# Fitting an antibody Fv to a PilZ domain-containing protein

This site on a PilZ domain-containing protein posed a problem of mixed chemistry. A basic loop with exposed hydrophobic side chains lay beside strands bearing acidic and polar groups, so a binder had to cover the greasy surface while finding partners for the charges and hydrogen bonds around it.

Target sequence: MDERRDKARHRVLKAGTIEFGGGAIDCTVRNLSDTGAALDVTSPVGIPEHFTLFVQADGTHLSCTVIWRKEKRIGVRFG

Starting Fv: VH: EVQLVQSGAEVKKPGSSVKVSCKASGGTFRKNFISWVRQAPGQGLEWMGVINVATGTTDYAQKFQGRVTITADESTSTAYMELSSLRSEDTAVYYCARAPATYDSTVLDYWGQGTLVTVSS VL: NFMLTQPHSVSESPGKTVTISCTRSSGSIDSKSVQWYQQRPGSAPTTVIYRGSNRPSGVPDRFSGSIDSSSNSASLTISGLKTEDEADYYCQSSDDDTDRAVFGGGTKLTVL

Backbone model:
Amino acid sequence: MDERRDKARHRVLKAGTIEFGGGAIDCTVRNLSDTGAALDVTSPVGIPEHFTLFVQADGTHLSCTVIWRKEKRIGVRFG
Amino acid sequence: EVQLVQSGAEVKKPGSSVKVSCKASGGTFRKNFISWVRQAPGQGLEWMGVINVATGTTDYAQKFQGRVTITADESTSTAYMELSSLRSEDTAVYYCARAPATYDSTVLDYWGQGTLVTVSS
Amino acid sequence: NFMLTQPHSVSESPGKTVTISCTRSSGSIDSKSVQWYQQRPGSAPTTVIYRGSNRPSGVPDRFSGSIDSSSNSASLTISGLKTEDEADYYCQSSDDDTDRAVFGGGTKLTVL
């Protein structure tokens, strides 16, 4: 996977919601770019590989594909 | 109405720690960031750090990295800022402020009344 | 990192208009990232402008914010000055690259 999240990044934290058919999980959106983001979560358990991210401050819904998972953080690509 | 009520003034010795509380009422605590900002006597405002209450995610100003810890207790709607290894230069009024989720974490809408922390030998 | 530079003080007569500048030292100022706070003596700050030009509920429309890209600055303009406007004013912006929140040094407004 080509990791382009570093281009035009914003370090300002935003509140987000990971939305999928089985639930909704609060997250913190960081390193938001045109192509992806890092999402801080309390636990990555139960988060599917594909979901919709709602970014509260922007009022936008973004289709996400999980690229990587860490203990309390997941990396996503949009589209 | 949203209110942020902070703990009372403290007098501390150099080398000790202080923990200031910030109790929120009149709004949804979980859906906000809480930021901490200090102001030394006669000086301007200085951002210290922020927490996303929903996830526990923190971000700290480089100057305070390693000395500041920001936490939140959702069950009591209270955020905390702990500053360790206090020096006389840490004498300041410490404010908590809310950043609602409808904005990013840097847009502060409601401020606590402030907590004076005096560090003296 | 960047700095936000404000004049130390400004003064103007009641009923007149004052403008307080806030100049960013490096990187481009973003119209959606600038806040202004008012702090009256002995009080906590309150927000008078957010995201460049928006007023919170209860802030009079005589307070306005603007951005000048050519000078890389933001401005707070207060028209119809009242004695109650006498306060310290801080601009604040965020750093998309390195830092999170940066305050200007503050401007003391005196209403004579």
């Amino acid at each position: 996977m080509d990791e382009r999240r570093d281009k035009a990044r914003h370090r300002v934290l935003k509140a987000g919601t990971i939305e999928f058919g089985g639930g909704a999980i609060d997250c913190t959106v960081r390193n938001l770019s045109d192509t992806g983001a890092a999402l801080d979560v309390t636990s990555p358990v139960g988060i599917p590989e594909h979901f919709t991210l709602f970014v509260q401050a922007d009022g936008t819904h973004l289709s996400c594909t999980v690229i990587w998972r860490k203990e309390k953080r997941i990396g996503v690509r949009f589209g | 109405e949203v209110q942020l009520v902070q703990s009372g003034a403290e007098v501390k010795k150099p080398g000790s720690s202080v923990k200031v509380s910030c109790k929120a009422s009149g709004g949804t605590f979980r859906k906000n960031f809480i930021s901490w900002v200090r102001q030394a006597p006669g000086q301007g405002l200085e951002w210290m750090g922020v927490i996303n209450v929903a996830t526990g995610t923190t971000d700290y100003a480089q100057k305070f990295q390693g000395r500041v810890t920001i936490t939140a207790d959702e069950s009591t709607s209270t955020a905390y800022m702990e500053l360790s290894s206090l020096r006389s230069e840490d004498t300041a009024v410490y404010y908590c402020a809310r950043a609602p989720a409808t904005y990013d974490s840097t847009v502060l809408d409601y401020w606590g009344q402030g907590t004076l922390v005096t560090v003296s030998s | 990192n960047f700095m936000l530079t404000q004049p130390h003080s400004v003064s103007e007569s009641p009923g007149k208009t004052v403008t307080i500048s806030c100049t960013r030292s490096s990187g481009s100022i973003d119209s959606k990232s600038v806040q202004w706070y008012q702090q009256r003596p002995g009080s906590a700050p309150t927000t008078v402008i957010y995201r460049g030009s928006n007023r919170p509920s209860g802030v009079p429309d005589r307070f306005s914010g603007s951005i000048d890209s050519s000078s890389n600055s933001a401005s707070l303009t207060i028209s119809g000055l009242k004695t109650e406007d006498e306060a310290d004013y801080y601009c604040q912006s965020s750093d998309d690259d390195t830092d999170r929140a940066v305050f200007g040094g503050g401007t003391k407004l005196t209403v004579l």

All structures and outcomes here came from a structure prediction model, not from measurement, and real binding may differ. Numbering is sequential along each chain, with no antibody scheme applied.

At the start, heavy Arg30 and Lys31 formed salt bridges with target Asp26, and CDR-H2 hydrogen bonded to target Thr28 and Asp40. Heavy Phe33, CDR-H3 and CDR-L3 covered the target from His10 to Ala15. Each step was compared with the parent sequence, meaning the best design up to that point.

## 1. Heavy 33 and 58

Heavy Phe33 to Met with heavy Thr58 to Tyr underperformed badly in silico. The phenylalanine had rested on target Leu13, Lys14 and Ala15, while the threonine only grazed target Arg30. The variant could not be placed reliably. Losing the flat ring was a plausible cause, but neither replacement was tested alone.

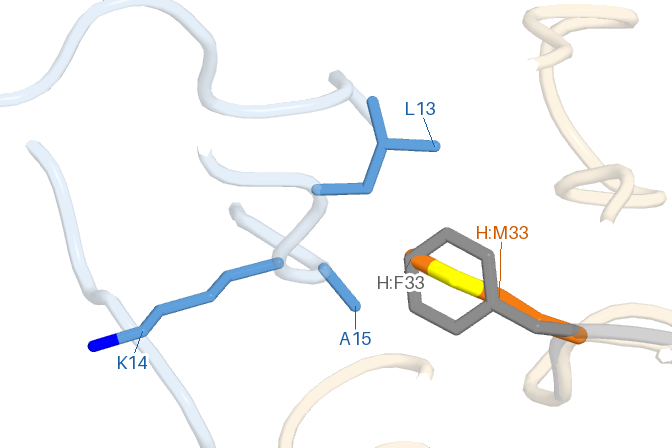
Heavy Phe33 to Met, with the old side chain gray, the new one orange, and target Leu13, Lys14 and Ala15 blue. Throughout, dashed lines are the polar contacts of just the one model drawn; a bond that most other predictions lack is treated as absent in the text.

## 2. Heavy 102 and 104

Heavy Thr102 to Gly and heavy Asp104 to Pro also underperformed by a wide margin. The threonine had brushed target Gln56 and Ala57, and the aspartate had lain against target Val12 and Lys14. No dependable complex emerged, perhaps because glycine and proline together reshaped the CDR-H3 backbone.

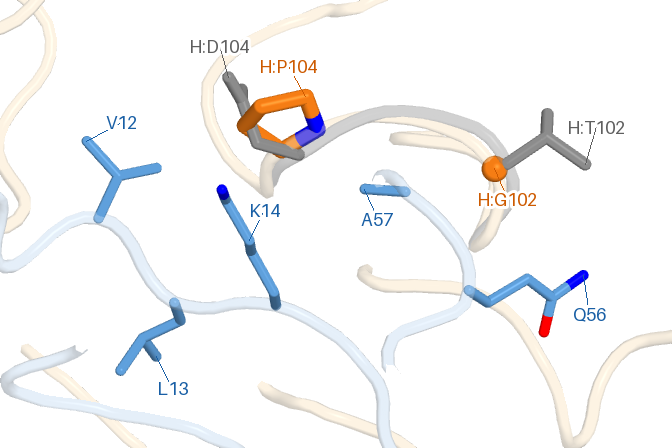
Heavy Thr102 to Gly and Asp104 to Pro, near target Val12, Lys14, Gln56 and Ala57.

## 3. Heavy 59 and light 98

With heavy Asp59 to Arg and light Thr98 to Ser, the design roughly matched the parent sequence, which was retained. The arginine kept the contact with target Leu13 but brought positive charge near target Arg30. The serine lost a faint contact with target Arg11, which now met light Asp99 and no longer lay close to light Arg100. The charge effects may have cancelled.

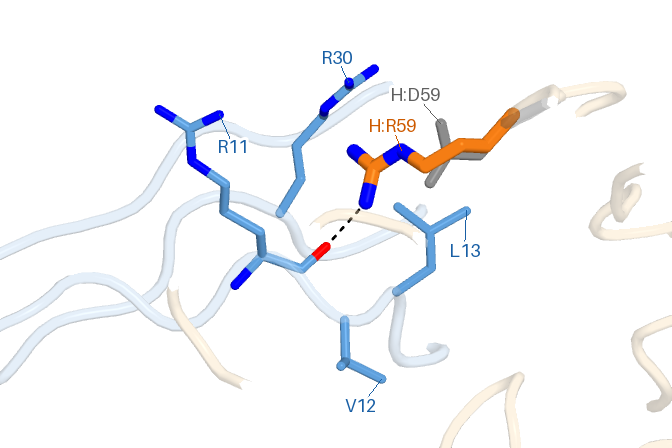
Heavy Asp59 to Arg, beside target Leu13 and Arg30.

## 4. Heavy 52 and 103

Heavy Asn52 to Val plus heavy Tyr103 to Asp severely underperformed in silico, leaving the binding mode uncertain. Valine could not reproduce the asparagine's hydrogen bond to target Thr28, and aspartate put a charge where the tyrosine had skimmed nonpolar target Ala57. Either could have been costly.

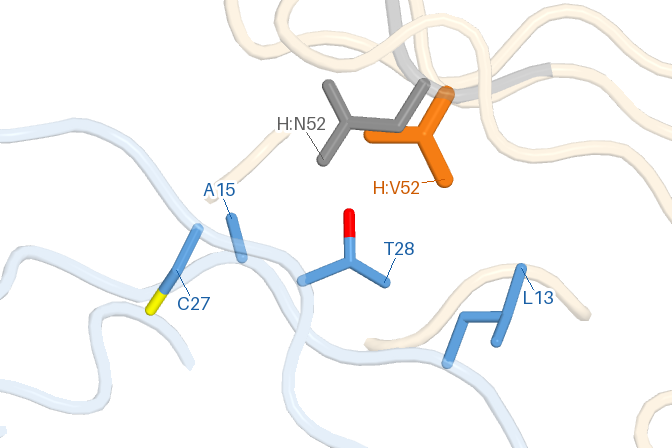
Heavy Asn52 to Val, with target Leu13, Ala15, Cys27 and Thr28.

## 5. Heavy 57 and light 97

Heavy Thr57 to Ser and light Asp97 to Gln outperformed the parent sequence in silico, and both were carried forward. Serine preserved the packing and hydrogen bonds with target Thr28 and Asp40, suggesting that the threonine methyl was dispensable. At light 97, a backbone hydrogen bond to target Arg11 faded to a marginal contact.

Light Asp99 settled against target Arg11 and Val12, and light Arg100 no longer crowded that arginine. This may have helped, although a similar shift in step 3 brought no net gain.

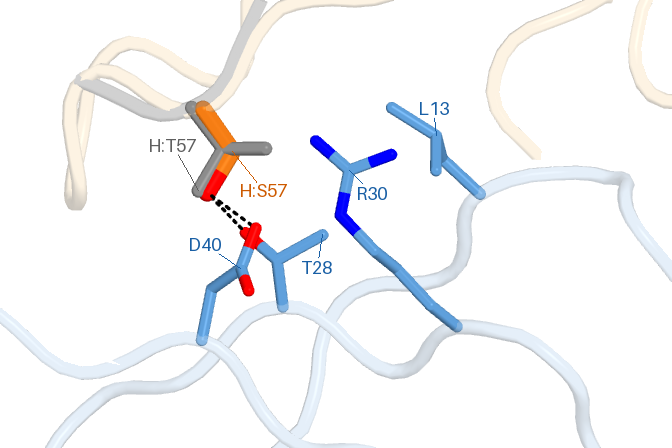
Heavy Thr57 to Ser, near target Thr28, Arg30 and Asp40.

## 6. Heavy 103 and light 97

Changing heavy Tyr103 to Met and light Gln97 to Leu made little difference, and neither was kept. Methionine grazed target Ala57 just as tyrosine had. Leucine reached target Ala8, while light Asp99 lost target Val12, apparently an even trade.

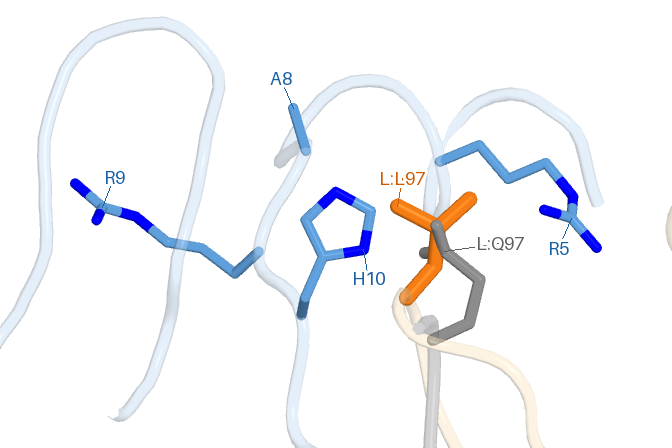
Light Gln97 to Leu, with target Arg5, Ala8, Arg9 and His10.

## 7. Heavy 103 and light 99

Heavy Tyr103 to Phe with light Asp99 to Asn came out level in silico, so the parent sequence stood. The ring still brushed target Ala57 without its hydroxyl. Asparagine kept target Arg11 and Val12 and added packing on target Leu13, plus a hydrogen bond to its backbone, but heavy Asp59 let go of that leucine.

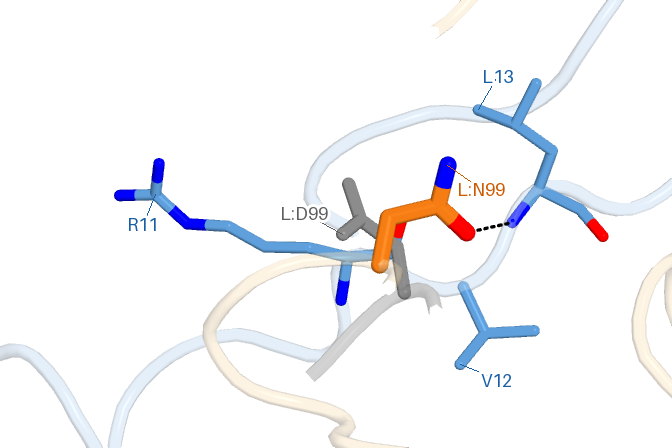
Light Asp99 to Asn, alongside target Arg11, Val12 and Leu13.

## 8. Heavy 54 and light 96

The pairing of heavy Ala54 to His and light Asp96 to Trp underperformed the parent sequence. Histidine sat on target Asp26 as alanine had. Where the aspartate made only glancing contacts, tryptophan leaned on target His10 and formed a main-chain hydrogen bond with target Arg11. Heavy Lys31 also recovered its bridge to target Asp26, which had lapsed.

However, light Asp99 lost target Arg11 and Val12, and light Arg100 again approached target Arg11. Removing an acid beside this basic loop may have outweighed the gains.

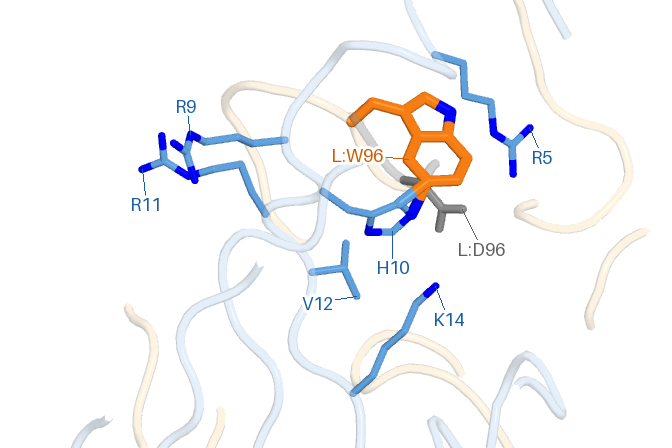
Light Asp96 to Trp, near target Arg9, His10, Arg11 and Val12.

## 9. Heavy 102 and 105

Heavy Thr102 to Ser together with heavy Ser105 to Pro outperformed in silico and became the parent sequence. Heavy 102 stayed at the fringe of target Gln56 and Ala57. Proline remained against target Leu13 but gave up the serine's hydrogen bonds to its backbone.

Light Asp99 now bonded to that backbone and formed a salt bridge with target Lys14, while light Gln97 met target His10. Heavy Asp104 left target Val12 and Lys14, and heavy Asp59 left target Leu13. A stiffer CDR-H3 may have favored this handover to the light chain.

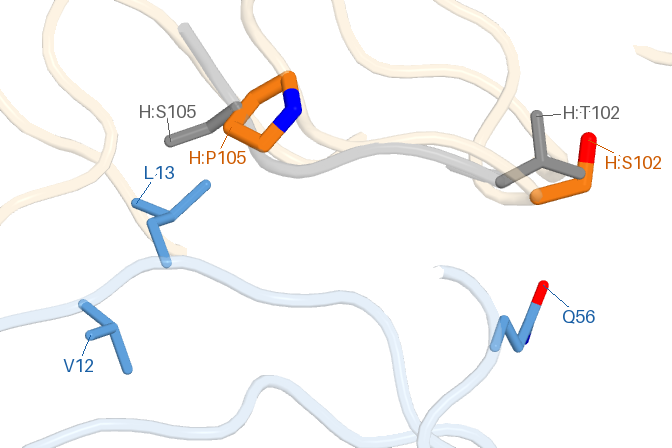
Heavy Ser105 to Pro and Thr102 to Ser, with target Val12, Leu13 and Gln56.

## 10. Heavy 52 and 104

Heavy Asn52 to His and heavy Asp104 to Pro outperformed the parent sequence, and both were adopted. Histidine kept the hydrogen bond to target Thr28 and added packing there and on target Ala15, as a polar ring can. Proline turned a faint touch on target Ala57 into a firm contact.

Nearby, heavy Lys31 regained target Asp26, heavy Thr55 reached target Asp40, and heavy Ser57 moved a hydrogen bond from target Thr28 to target Arg30. The same proline had fared badly in step 2, so its partner replacement or the surrounding loop probably mattered.

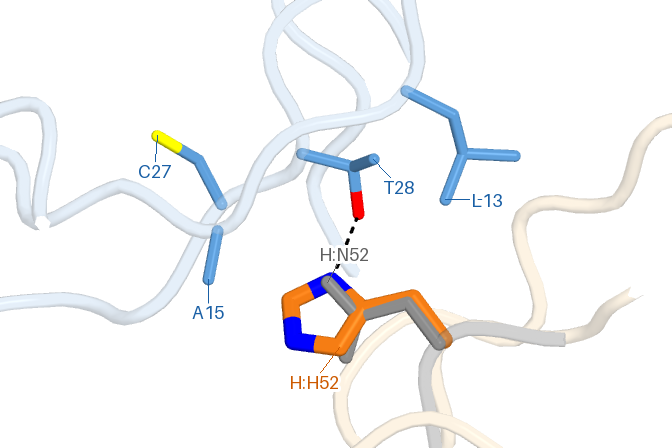
Heavy Asn52 to His, among target Leu13, Ala15, Cys27 and Thr28.

## 11. Heavy 103 and light 97

Heavy Tyr103 to Met with light Gln97 to Asp performed on a par with the parent sequence and was set aside. Heavy 103 still only skimmed target Ala57. Light 97 lost its main-chain hydrogen bond with target Arg11, heavy Pro104 its packing on target Ala57, and light Asp99 its bridge to target Lys14. The contacts did not explain why this cost so little.

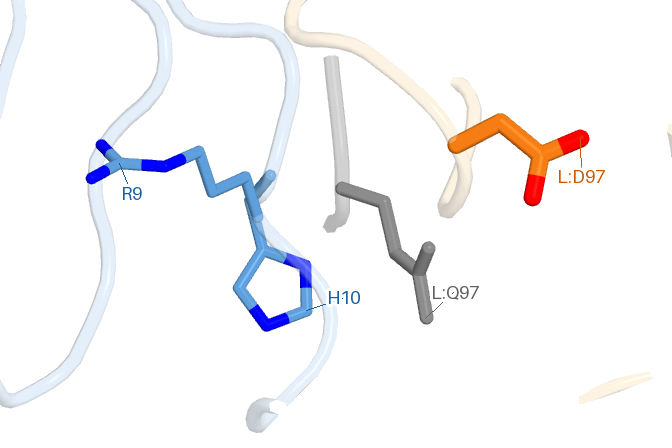
Light Gln97 to Asp, beside target Arg9 and His10.

## 12. Heavy 52 and 102

Heavy His52 to Arg and heavy Ser102 to Gly greatly underperformed in silico. Arginine retained the histidine's contacts, adding a salt bridge with target Asp26 and a hydrogen bond to the target Cys27 backbone. Glycine stayed marginal at target Gln56 and Ala57.

Meanwhile, heavy Lys31 lost target Asp26, heavy Ser57 switched from target Arg30 back to Thr28, and light Asp99 slipped off target Val12. The long arginine may have displaced its neighbors, or glycine may have loosened CDR-H3.

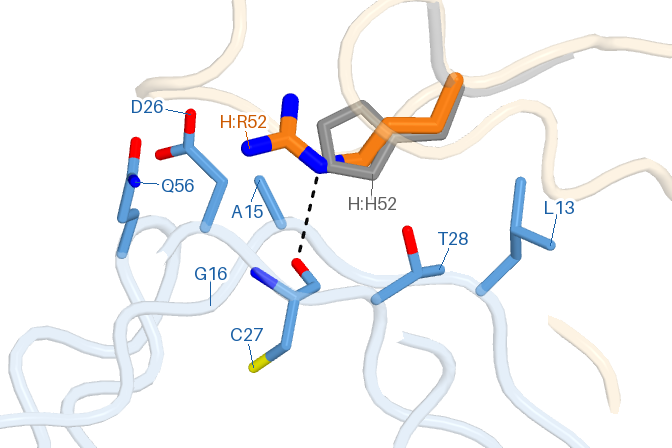
Heavy His52 to Arg, with target Ala15, Asp26, Cys27 and Thr28.

## 13. Heavy 55 and 101

With heavy Thr55 to Trp and heavy Ala101 to Gln, the design underperformed drastically and gave no trustworthy docking. The threonine had fitted against target Cys27 and Asp40 while hydrogen bonding to target Thr28. The alanine had lain just within reach of target Ala15, Gln56 and Ala57. Both replacements added bulk, so crowding seemed likely.

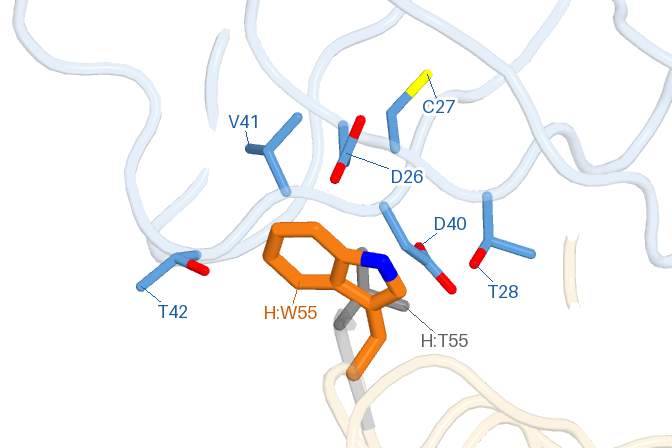
Heavy Thr55 to Trp, near target Cys27, Thr28 and Asp40.

## 14. Heavy 59 and 103

Heavy Asp59 to Arg, this time with heavy Tyr103 to Asn, strongly underperformed the parent sequence. Unlike the loosely engaged aspartate, arginine hydrogen bonded to the target Val12 backbone, but it again sat near target Arg30. Asparagine merely brushed target Ala57. Heavy Val50 lost target Leu13, heavy Pro104 lost target Ala57, and light Asp99 lost its bridge to target Lys14.

Since the arginine was tolerated in step 3, the polar residue at heavy 103 or the changed background may have been responsible.

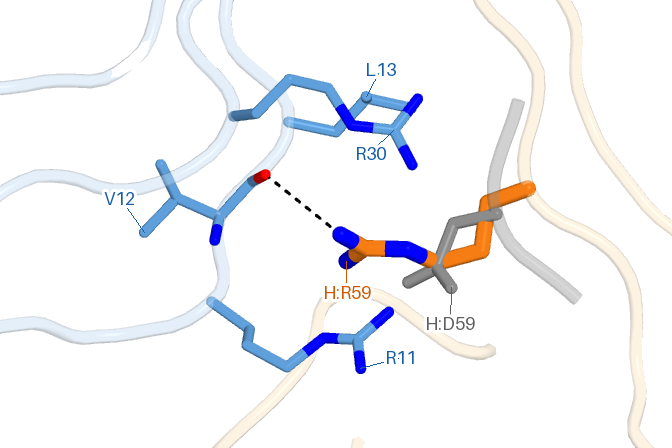
Heavy Asp59 to Arg, with target Arg11, Val12, Leu13 and Arg30.

## 15. Heavy 52 and light 97

Combining heavy His52 to Arg with light Gln97 to Asp underperformed heavily in silico. Arginine again kept the histidine's contacts and bonded to the target Cys27 backbone, while light 97 lost its main-chain bond with target Arg11. Heavy Asp59 and light Asp99 replaced heavy Val50 on target Leu13, heavy Ser57 lost target Arg30, and heavy Pro104 lost target Ala57.

The light replacement had been part of a neutral pair in step 11, making arginine the likelier cause.

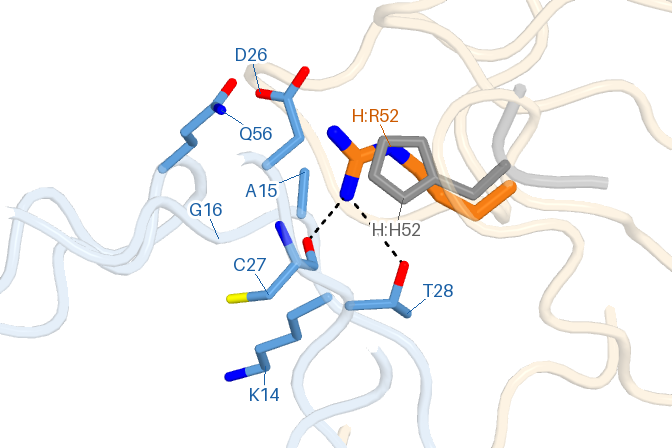
Heavy His52 to Arg, beside target Lys14, Ala15, Cys27 and Thr28.

## 16. Heavy 55 and 103

Heavy Thr55 to Ile plus heavy Tyr103 to Phe underperformed the parent sequence. Isoleucine extended its packing to target Asp26 and Val41 but could not hydrogen bond to target Thr28. Heavy Ser57 took up that bond, abandoning target Arg30, and heavy Ala54 came off target Asp26. Phenylalanine, still grazing target Ala57, had been tolerated in step 7, which pointed to the missing threonine hydroxyl.

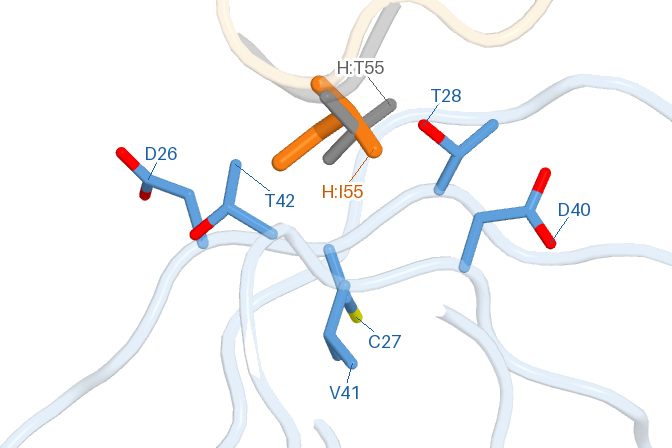
Heavy Thr55 to Ile, among target Asp26, Cys27, Thr28, Asp40 and Val41.

## 17. Heavy 54 and 58

Heavy Ala54 to Lys and heavy Thr58 to Tyr underperformed by a large margin in silico. Lysine stayed on target Asp26 and gained a backbone hydrogen bond to target Thr42, while heavy 58 kept its backbone bond to target Arg30. These contacts did not account for the drop, though enlarging these positions had also accompanied losses in steps 1 and 8.

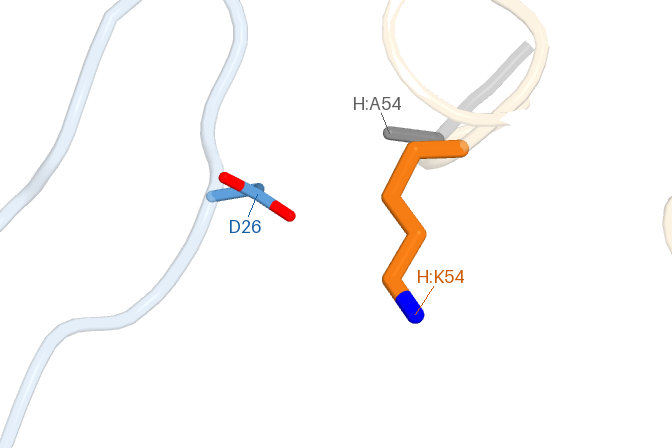
Heavy Ala54 to Lys, next to target Asp26.

## 18. Heavy 55 and 105

Heavy Thr55 to Gln with heavy Pro105 to Phe sharply underperformed the parent sequence. Glutamine packed more widely and bonded to the backbones of target Asp26 and Thr42, but lost the hydrogen bond to target Thr28. Phenylalanine lay on target Leu13, as proline had. Heavy Val50, Ala54 and Ser57 lost their respective contacts with target Leu13, Asp26 and Arg30. Extra bulk or a less rigid CDR-H3 could have disturbed the fit.

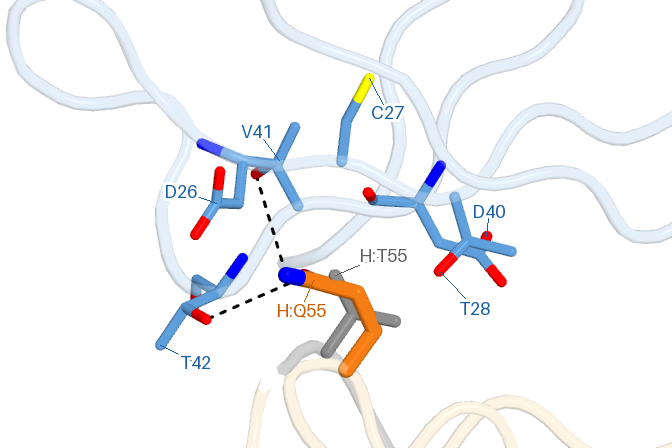
Heavy Thr55 to Gln, with target Asp26, Thr28, Asp40 and Thr42.

## The resulting design and its lessons

The best design came from step 10 and far outperformed the start in silico. It carried heavy Asn52 to His, Thr57 to Ser, Thr102 to Ser, Asp104 to Pro and Ser105 to Pro, along with light Asp97 to Gln.

Final Fv: VH: EVQLVQSGAEVKKPGSSVKVSCKASGGTFRKNFISWVRQAPGQGLEWMGVIHVATGSTDYAQKFQGRVTITADESTSTAYMELSSLRSEDTAVYYCARAPASYPPTVLDYWGQGTLVTVSS VL: NFMLTQPHSVSESPGKTVTISCTRSSGSIDSKSVQWYQQRPGSAPTTVIYRGSNRPSGVPDRFSGSIDSSSNSASLTISGLKTEDEADYYCQSSDDQTDRAVFGGGTKLTVL

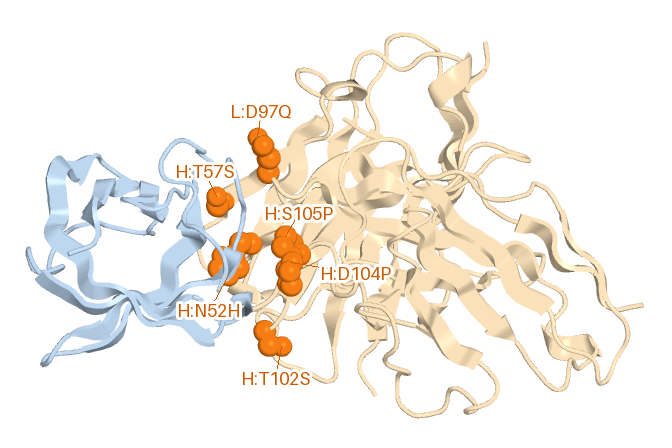
The whole final complex, with the target pale blue, the binder pale orange, and side chains that differ from the start as orange spheres.

Because replacements came in pairs, preferences at single positions remained inferences. Along the target's strands, the predictions favored compact hydrogen-bonding side chains: heavy His52 and Thr55 at target Thr28, and heavy Ser57 at target Arg30 and Asp40. Target Asp26 was met by the positive charges of heavy Arg30 and Lys31 and by small heavy Ala54.

Around target Leu13, they favored nonpolar cover from heavy Phe33, Val50 and Pro105, with heavy Pro104 on target Ala57. Light Asp99 supplied an acid for target Lys14 and a bond to the target Leu13 backbone. Light 97 met target Arg11 through its main chain and tolerated several side chains, while heavy 103 accepted Tyr, Phe or Met.

The predictions disfavored designs with Arg or Val at heavy 52, larger residues at heavy 54, 55 or 58, Gly at heavy 102, or Asp or Asn at heavy 103. Overall, they favored a close, compact fit in CDR-H2 over long side chains that gained contacts at their neighbors' expense.